# Mutating a minibinder against a THAP4-like β-barrel protein

The target is the THAP4-like heme-binding beta-barrel domain-containing protein from Gammaproteobacteria.

Target sequence: MKIIWGLLIAFMSISVSADPTTPSLHSFEKLEALLGDWKKEGADGDKFYISFQSTANGSVITENWIYKGASHSLTVYHRDGKNLLATHYCPQGNQPRLRLQNSDKDKGSDLSFVFQDATNPASQEASHQHSLAFEFVDEDTVIRSESYSKGGVITPSSLKLIRK

Starting minibinder: SKLERKIRETRKEIKKLKREIKIAEKKYNKRKAAVGGDESDAEVAKYFYEAEMARLDLRFAKSLLDVLLQKAQ

Folding the sequences together gives this model.
């Protein structure tokens, strides 16, 4: 009679890092580092701050610009399959949708979005947000860069933001 | 008109803010030179802060002007 010493061959599921992080999921997780309130470097946070908040069961991040106690503009971030979208709700009444670009490391930004389309364009030449980018300097410091297109002219601007 | 008055007032505010920035930058540079480039000097920091606050106000004033000009079309 053969006694089989049954070594349970480990059905250790080697979790080969089979958690397939899609580029859009990884990039959305980078946006989660922005959650909270941010002031402009060198200014007080009472007159102006930017508030990033999570909603829709963590599937959406909102960026609200608060100036003199009122919401000035809103940007809403969410995934769309493999894509990551940023929709800007502009005081001018248009809603540009920007899409995440993949090749941002050589430009010194960690996240870079570029214009895809817009709702309510007043005209082809009307001003709309064209690009948006974030560079994470550290946990409490981020550089937020954007540009606007008007009549084909691209005008950049940036803010160095400090966590409140 | 009401809209035309608001546009004129906003343009005037933008000019005022640009002057304020220029003045604060001159004071910043002068004090910074006087203290050997020490950014931690209290007056250097004060003038930097004044310039940055005026730049912030200028950004929002320009945004308002853009909205008003769009309405005037």
């Amino acid at each position: 009679m053969k006694i089989i010493w049954g070594l349970l061959i480990a059905f250790m599921s080697i979790s080969v890092s089979a958690d397939p992080t899609t580029p859009s999921l990884h990039s959305f997780e980078k946006l989660e580092a922005l959650l909270g309130d941010w002031k402009k470097e060198g200014a007080d946070g009472d007159k102006f701050y930017i508030s990033f908040q999570s909603t829709a069961n963590g599937s959406v991040i909102t960026e609200n610009w608060i100036y003199k106690g009122a919401s000035h503009s809103l940007t809403v971030y969410h995934r769309d399959g493999k894509n990551l979208l940023a929709t800007h709700y502009c005081p001018q009444g248009n809603q540009p949708r920007l899409r995440l670009q993949n090749s941002d490391k050589d430009k010194g930004s960690d996240l870079s979005f570029v214009f895809q389309d817009a709702t309510n364009p007043a005209s082809q030449e009307a001003s709309h947000q064209h690009s948006l980018a974030f560079e994470f300097v550290d946990e409490d410091t981020v550089i937020r860069s954007e540009s606007y297109s008007k009549g084909g002219v691209i005008t950049p601007s940036s803010l160095k933001l400090i966590r409140k | 008109s009401k809209l035309e008055r608001k546009i004129r007032e906003t343009r005037k505010e933008i000019k005022k803010l640009k002057r304020e920035i220029k003045i604060a930058e001159k004071k910043y540079n002068k004090r910074k030179a006087a203290v050997g480039g020490d950014e931690s000097d209290a007056e250097v920091a004060k003038y930097f802060y004044e310039a940055e606050m005026a730049r912030l106000d200028l950004r929002f004033a320009k945004s308002l002007l853009d909205v008003l000009l769009q309405k005037a079309q």

Nothing here is measured: all structures and effects on binding are computed predictions.

## Step 1: Asp57Leu

Q: If I introduce Asp57Leu into the starting binder, does predicted binding go down?

A: Yes, it drops. Asp57, on the binder's second helix, forms a salt bridge with target Lys47 and a hydrogen bond to target Tyr67. Leucine can make neither, which probably explains the drop, although the variant has no reliably modelled pose. The starting design remains the current lead.

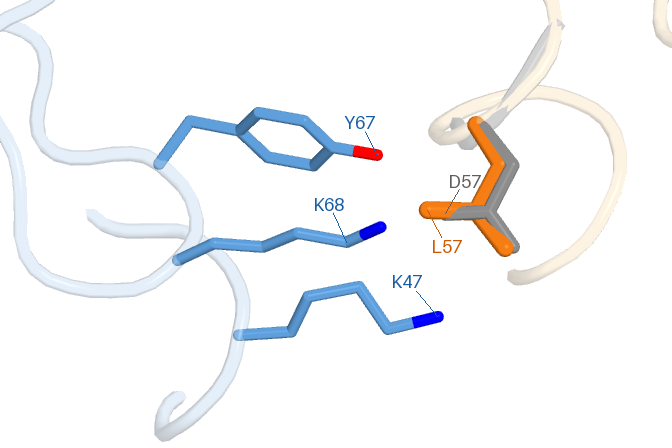
Asp57Leu is overlaid on the earlier pose, with the old side chain gray, the new one orange, and target residues Lys47, Tyr67 and Lys68 blue. Each close-up shows one of several predicted models, with close polar atoms joined by dashes; only those that persist from model to model count as bonds in the text.

## Step 2: Phe60Glu

Q: Does the Phe60Glu variant show enhanced predicted affinity over the current lead?

A: No, it is greatly diminished. Binder Phe60 rests against Phe48, Trp65, Tyr67 and His72, an aromatic patch on the target's strands. The variant's placement is uncertain, but burying a charge among these rings would likely be costly. Phe60 stays.

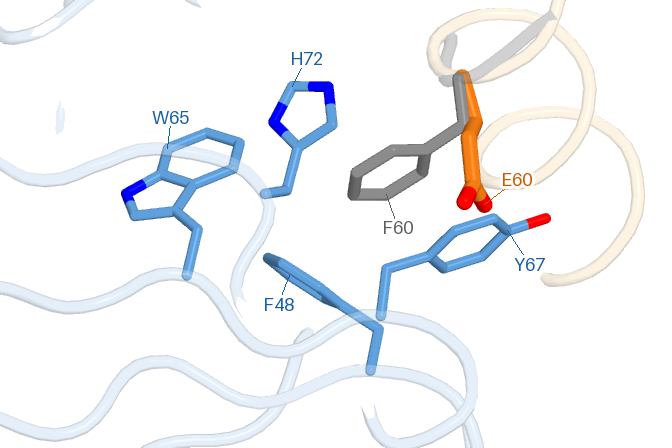
Phe60Glu is overlaid on the earlier pose beside target Phe48, Trp65, Tyr67 and His72.

## Step 3: Leu56Tyr

Q: Is the Leu56Tyr variant predicted to be a stronger binder?

A: No, a much weaker one, so it is set aside. Binder Leu56, one helical turn from Phe60, lies against target Lys40 and Phe48. Tyrosine's long, rigid ring may not fit this space, though there is no dependable pose to confirm it.

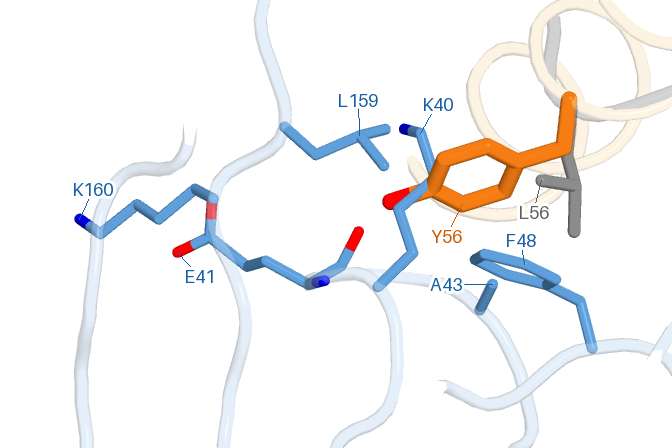
Leu56Tyr is superimposed on the earlier pose near target Lys40, Phe48 and Leu159.

## Step 4: Phe60Val

Q: Is Phe60Val expected to compromise recognition of the target?

A: Yes, severely, and Phe60 is retained. Valine is hydrophobic but probably too short to span target Phe48, Trp65, Tyr67 and His72 as phenylalanine does. Its contacts cannot be assigned, yet the result suggests that hydrophobicity alone is not enough here.

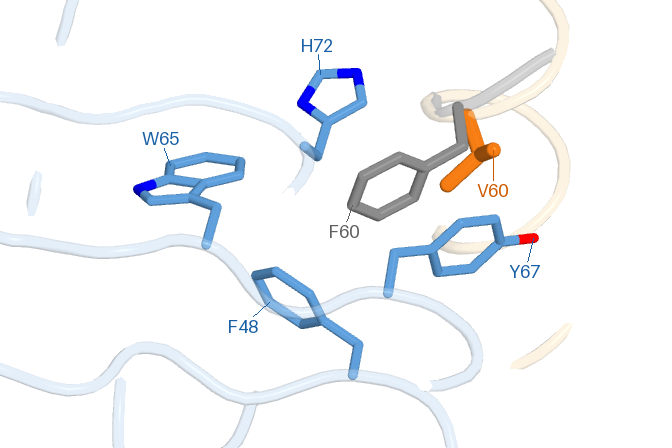
Phe60Val is laid onto the earlier pose among target Phe48, Trp65, Tyr67 and His72.

## Step 5: Glu52Ile

Q: If I introduce Glu52Ile, does computed binding go down?

A: Yes, it drops sharply, and the current lead stands. Binder Glu52 forms a salt bridge with target Lys40. Isoleucine removes the charge and also adds branching next to the backbone, which may crowd the nearby target loop. With no clear pose for the variant, this step alone cannot separate the two effects.

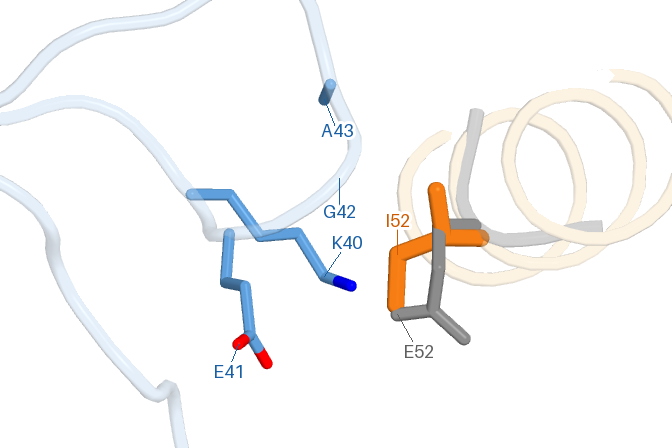
Glu52Ile is overlaid on the earlier pose beside target Lys40, Glu41, Gly42 and Ala43.

## Step 6: Met53Lys

Q: Does the Met53Lys variant show enhanced modelled affinity over the current lead?

A: No, it is much diminished. Binder Met53 nestles against target loop residues Ala43 and Lys47. Lysine would put a positive charge into that nonpolar contact, close to the charge of Lys47. This is a plausible penalty, though the variant's binding mode is unresolved. Met53 stays.

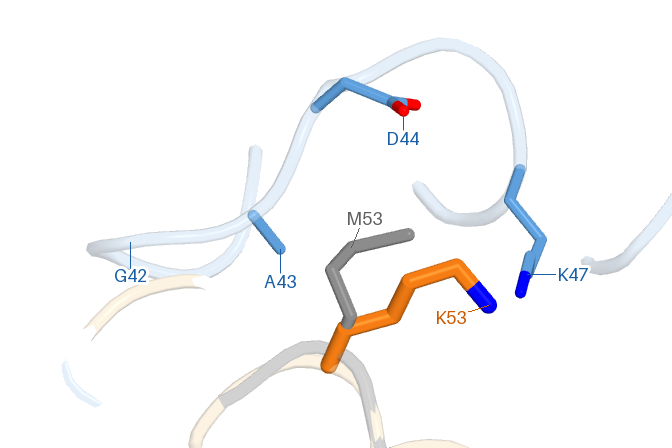
Met53Lys is superimposed on the earlier pose near target Ala43, Asp44 and Lys47.

## Step 7: Phe60Trp

Q: Is the Phe60Trp variant expected to be a stronger binder?

A: No, a far weaker one, so Phe60 is kept. Tryptophan is aromatic, but the variant finds no convincing fit on the target. Since charged, smaller and larger replacements all fare badly, the target's aromatic patch appears to need phenylalanine's particular size and shape.

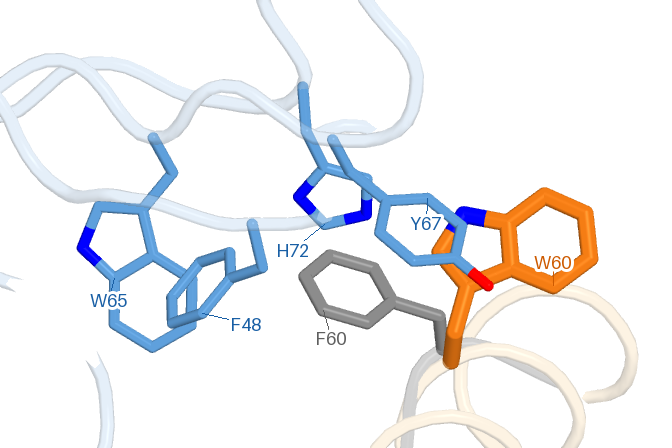
Phe60Trp is laid onto the earlier pose among target Phe48, Trp65, Tyr67 and His72.

## Step 8: Glu52Ser

Q: Is Glu52Ser predicted to compromise recognition of the target?

A: No, predicted recognition improves greatly, and this variant becomes the current lead. Binder position 52 gives up its salt bridge with target Lys40 and instead sits against target Gly42, which binder Tyr49 no longer touches. That salt bridge is evidently dispensable. Taken with the isoleucine result, this suggests that a small side chain suits the close approach to the target loop.

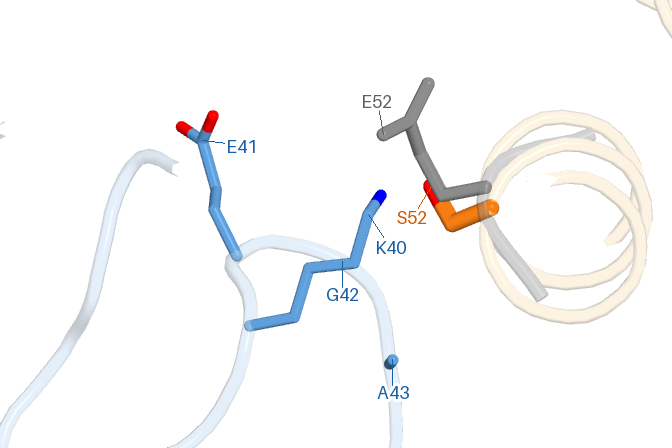
Glu52Ser is shown with target Lys40, Glu41, Gly42 and Ala43.

## Step 9: Arg59Gln

Q: If I now introduce Arg59Gln, does predicted binding go down?

A: Yes, it drops, so Arg59 stays. In the current lead, binder Arg59 lies along target Trp65 and Leu159 and forms a salt bridge with target Glu146. Glutamine only grazes the first two and loses Glu146, probably because it is shorter. Binder Met53 also loses contact with target Asp44.

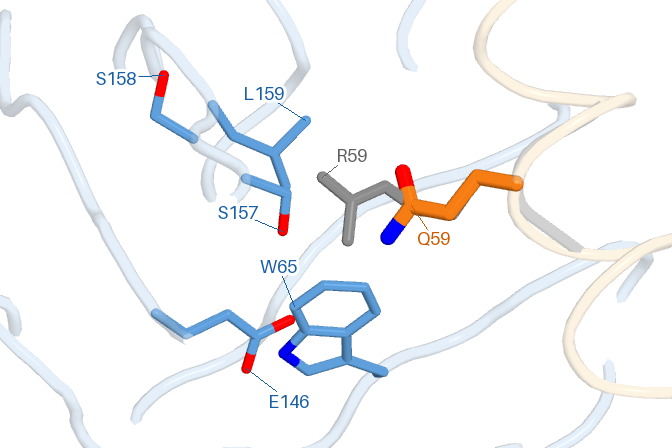
Arg59Gln is shown with target Trp65, Glu146 and Leu159.

## Step 10: Arg55Glu

Q: Does the Arg55Glu variant show enhanced computed affinity over the current lead?

A: Yes, it is enhanced, and the mutation is carried forward. Binder Arg55 has no lasting contact with the target, whereas Glu55 forms a salt bridge with target Lys40. The charge reversal likely helps by giving that lysine an acidic partner again. Elsewhere, binder Arg59 gains a hydrogen bond to the backbone of target Ser158, while binder Tyr49 loses contact with target Ala43.

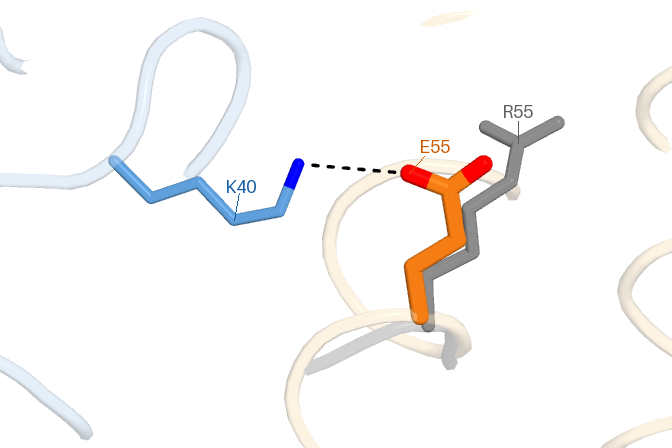
Arg55Glu is shown with target Lys40.

## Step 11: Leu56Ile

Q: Is the Leu56Ile variant predicted to be a stronger binder?

A: Yes, stronger, and the mutation joins Glu52Ser/Arg55Glu in the current lead. Isoleucine keeps leucine's contacts with target Lys40 and Phe48 and also reaches target Tyr67. Binder Glu55 and Asp57 now pack against their salt-bridge partners, target Lys40 and Lys47 respectively. Different branching at the same size seems to give a snugger fit where tyrosine's bulk does not.

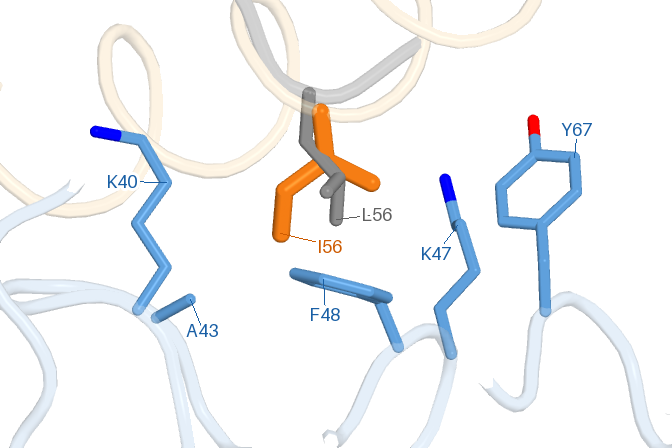
Leu56Ile is shown with target Lys40, Lys47, Phe48 and Tyr67.

## Step 12: Arg59Tyr

Q: Is Arg59Tyr expected to compromise recognition of the target?

A: No, predicted recognition is essentially unaffected. Tyrosine still lies against target Trp65 and replaces the salt bridge to target Glu146 with a hydrogen bond, though contacts with target Ser158 and Leu159 disappear. Unlike glutamine, it engages both Trp65 and Glu146, which may matter more than charge. The current lead keeps Arg59.

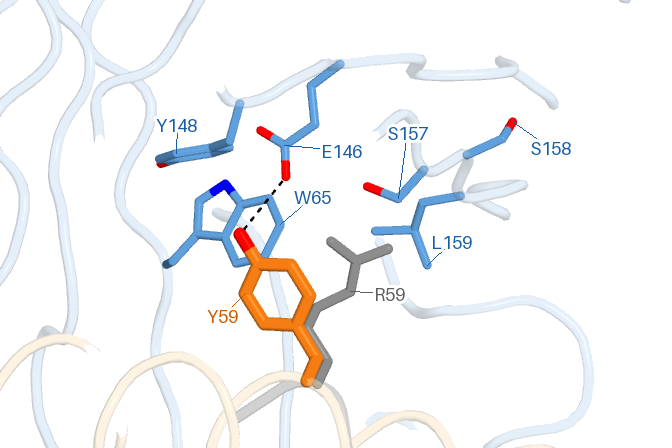
Arg59Tyr is shown with target Trp65, Glu146, Ser158 and Leu159.

## Step 13: Gln70Asn

Q: If I introduce Gln70Asn, does modelled binding go down?

A: No, it holds about steady. Gln70, near the binder's C-terminus, hydrogen-bonds to the backbone and side chain of target loop residue Gln92. The shorter asparagine merely brushes that residue, so these bonds seem to add little, perhaps because water can replace them. The current lead is unchanged.

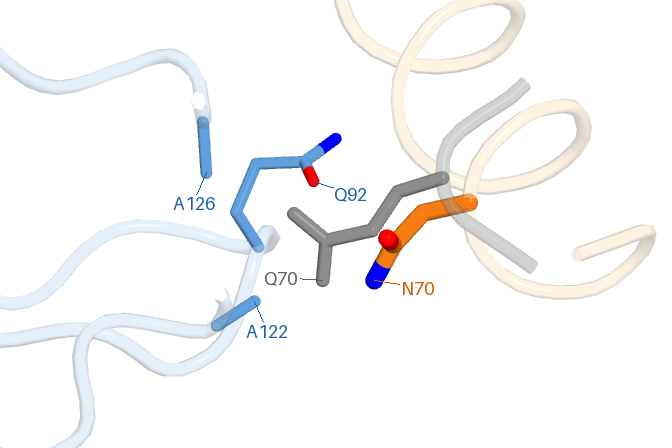
Gln70Asn is shown with target Gln92, Ala122 and Ala126.

## Step 14: Asp66His

Q: Does the Asp66His variant show enhanced predicted affinity over the current lead?

A: No, it is comparable, and Asp66 stays. Binder Asp66 forms a salt bridge with target Lys150, whereas histidine only skims target Gln92. Hydrogen bonds from binder Arg59 to the target Ser158 backbone and from binder Gln70 to the target Gln92 side chain also vanish. None of these interactions appears essential.

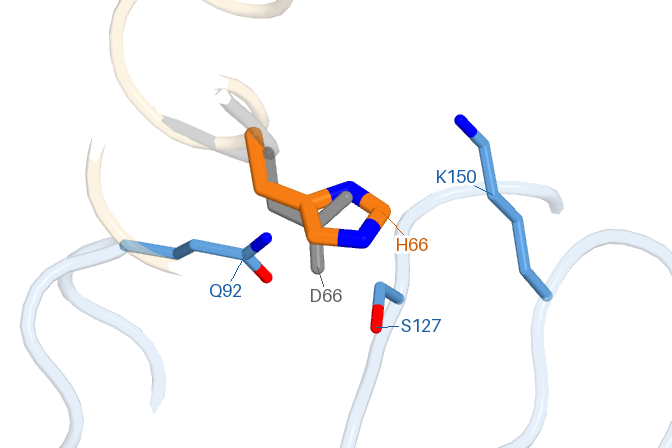
Asp66His is shown with target Gln92, Ser127 and Lys150.

## Step 15: Gln70Leu

Q: Is the Gln70Leu variant expected to be a stronger binder?

A: No, it is predicted to bind about as well and is not adopted. Leucine trades the hydrogen bonds with target Gln92 for packing against it, and binder Arg59 loses its bond to the target Ser158 backbone. Position 70 seems to accept polar and nonpolar side chains alike.

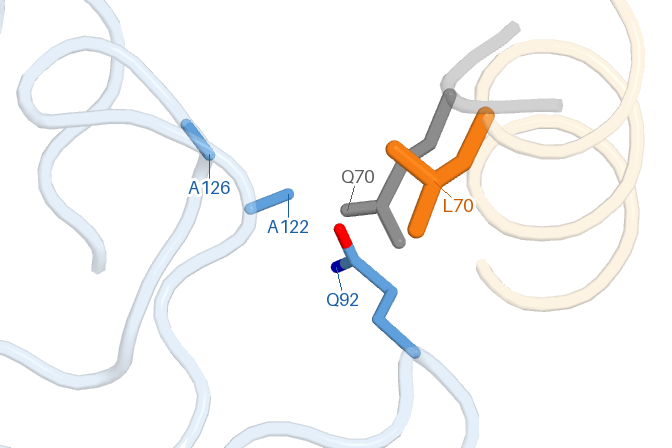
Gln70Leu is shown with target Gln92, Ala122 and Ala126.

## Step 16: Asp66Leu

Q: Is Asp66Leu predicted to compromise recognition of the target?

A: No, computed recognition is about the same, and the current lead stands. Leucine loses the salt bridge and makes only glancing contact with target Gln92, Ser127 and Lys150. As with histidine, the loss costs little, possibly because the ion pair barely repays the cost of shedding water.

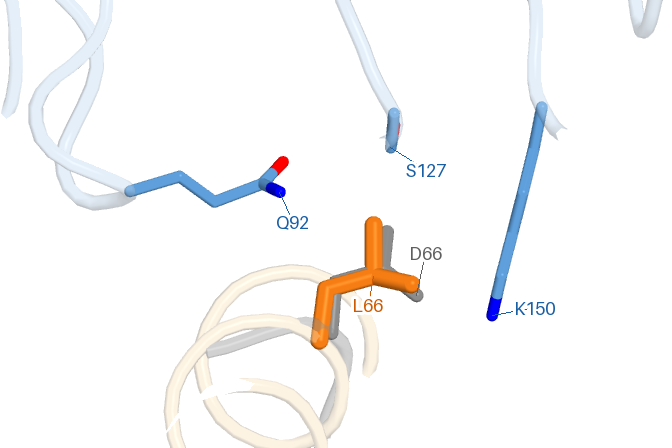
Asp66Leu is shown with target Gln92, Ser127 and Lys150.

## What this target wants from a binder

The best design overall is Glu52Ser/Arg55Glu/Leu56Ile, which has a confidently modelled interface and is predicted to bind far better than the start.

Final sequence: SKLERKIRETRKEIKKLKREIKIAEKKYNKRKAAVGGDESDAEVAKYFYEASMAEIDLRFAKSLLDVLLQKAQ

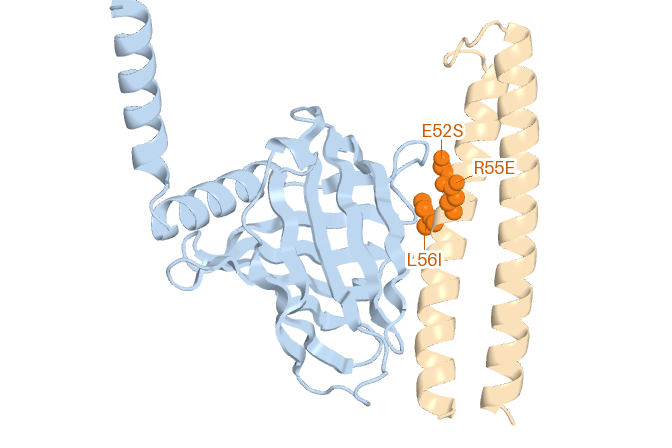
The final complex shows the target in pale blue and the binder in pale orange, with the Glu52Ser/Arg55Glu/Leu56Ile side chains as orange spheres.

The predictions favor an interface carried by positions 52 to 60 of the binder's second helix. At its center, Phe60 meets target Phe48, Trp65, Tyr67 and His72, supported by an aliphatic side chain at 56, preferably isoleucine. Facing the target loop around Gly42 and Ala43, they favor a small serine at 52 and a nonpolar methionine at 53.

Around this core, they favor acidic residues at binder positions 55 and 57 to pair with target Lys40 and Lys47. Position 59 does best with a side chain that reaches both target Trp65 and Glu146, as arginine and tyrosine do. Binder positions 66 and 70 tolerate the replacements tried, with no clear gain.

The changes to avoid in the binder, by these predictions, are glutamate, valine or tryptophan at 60, tyrosine at 56, isoleucine at 52, lysine at 53, leucine at 57 and glutamine at 59.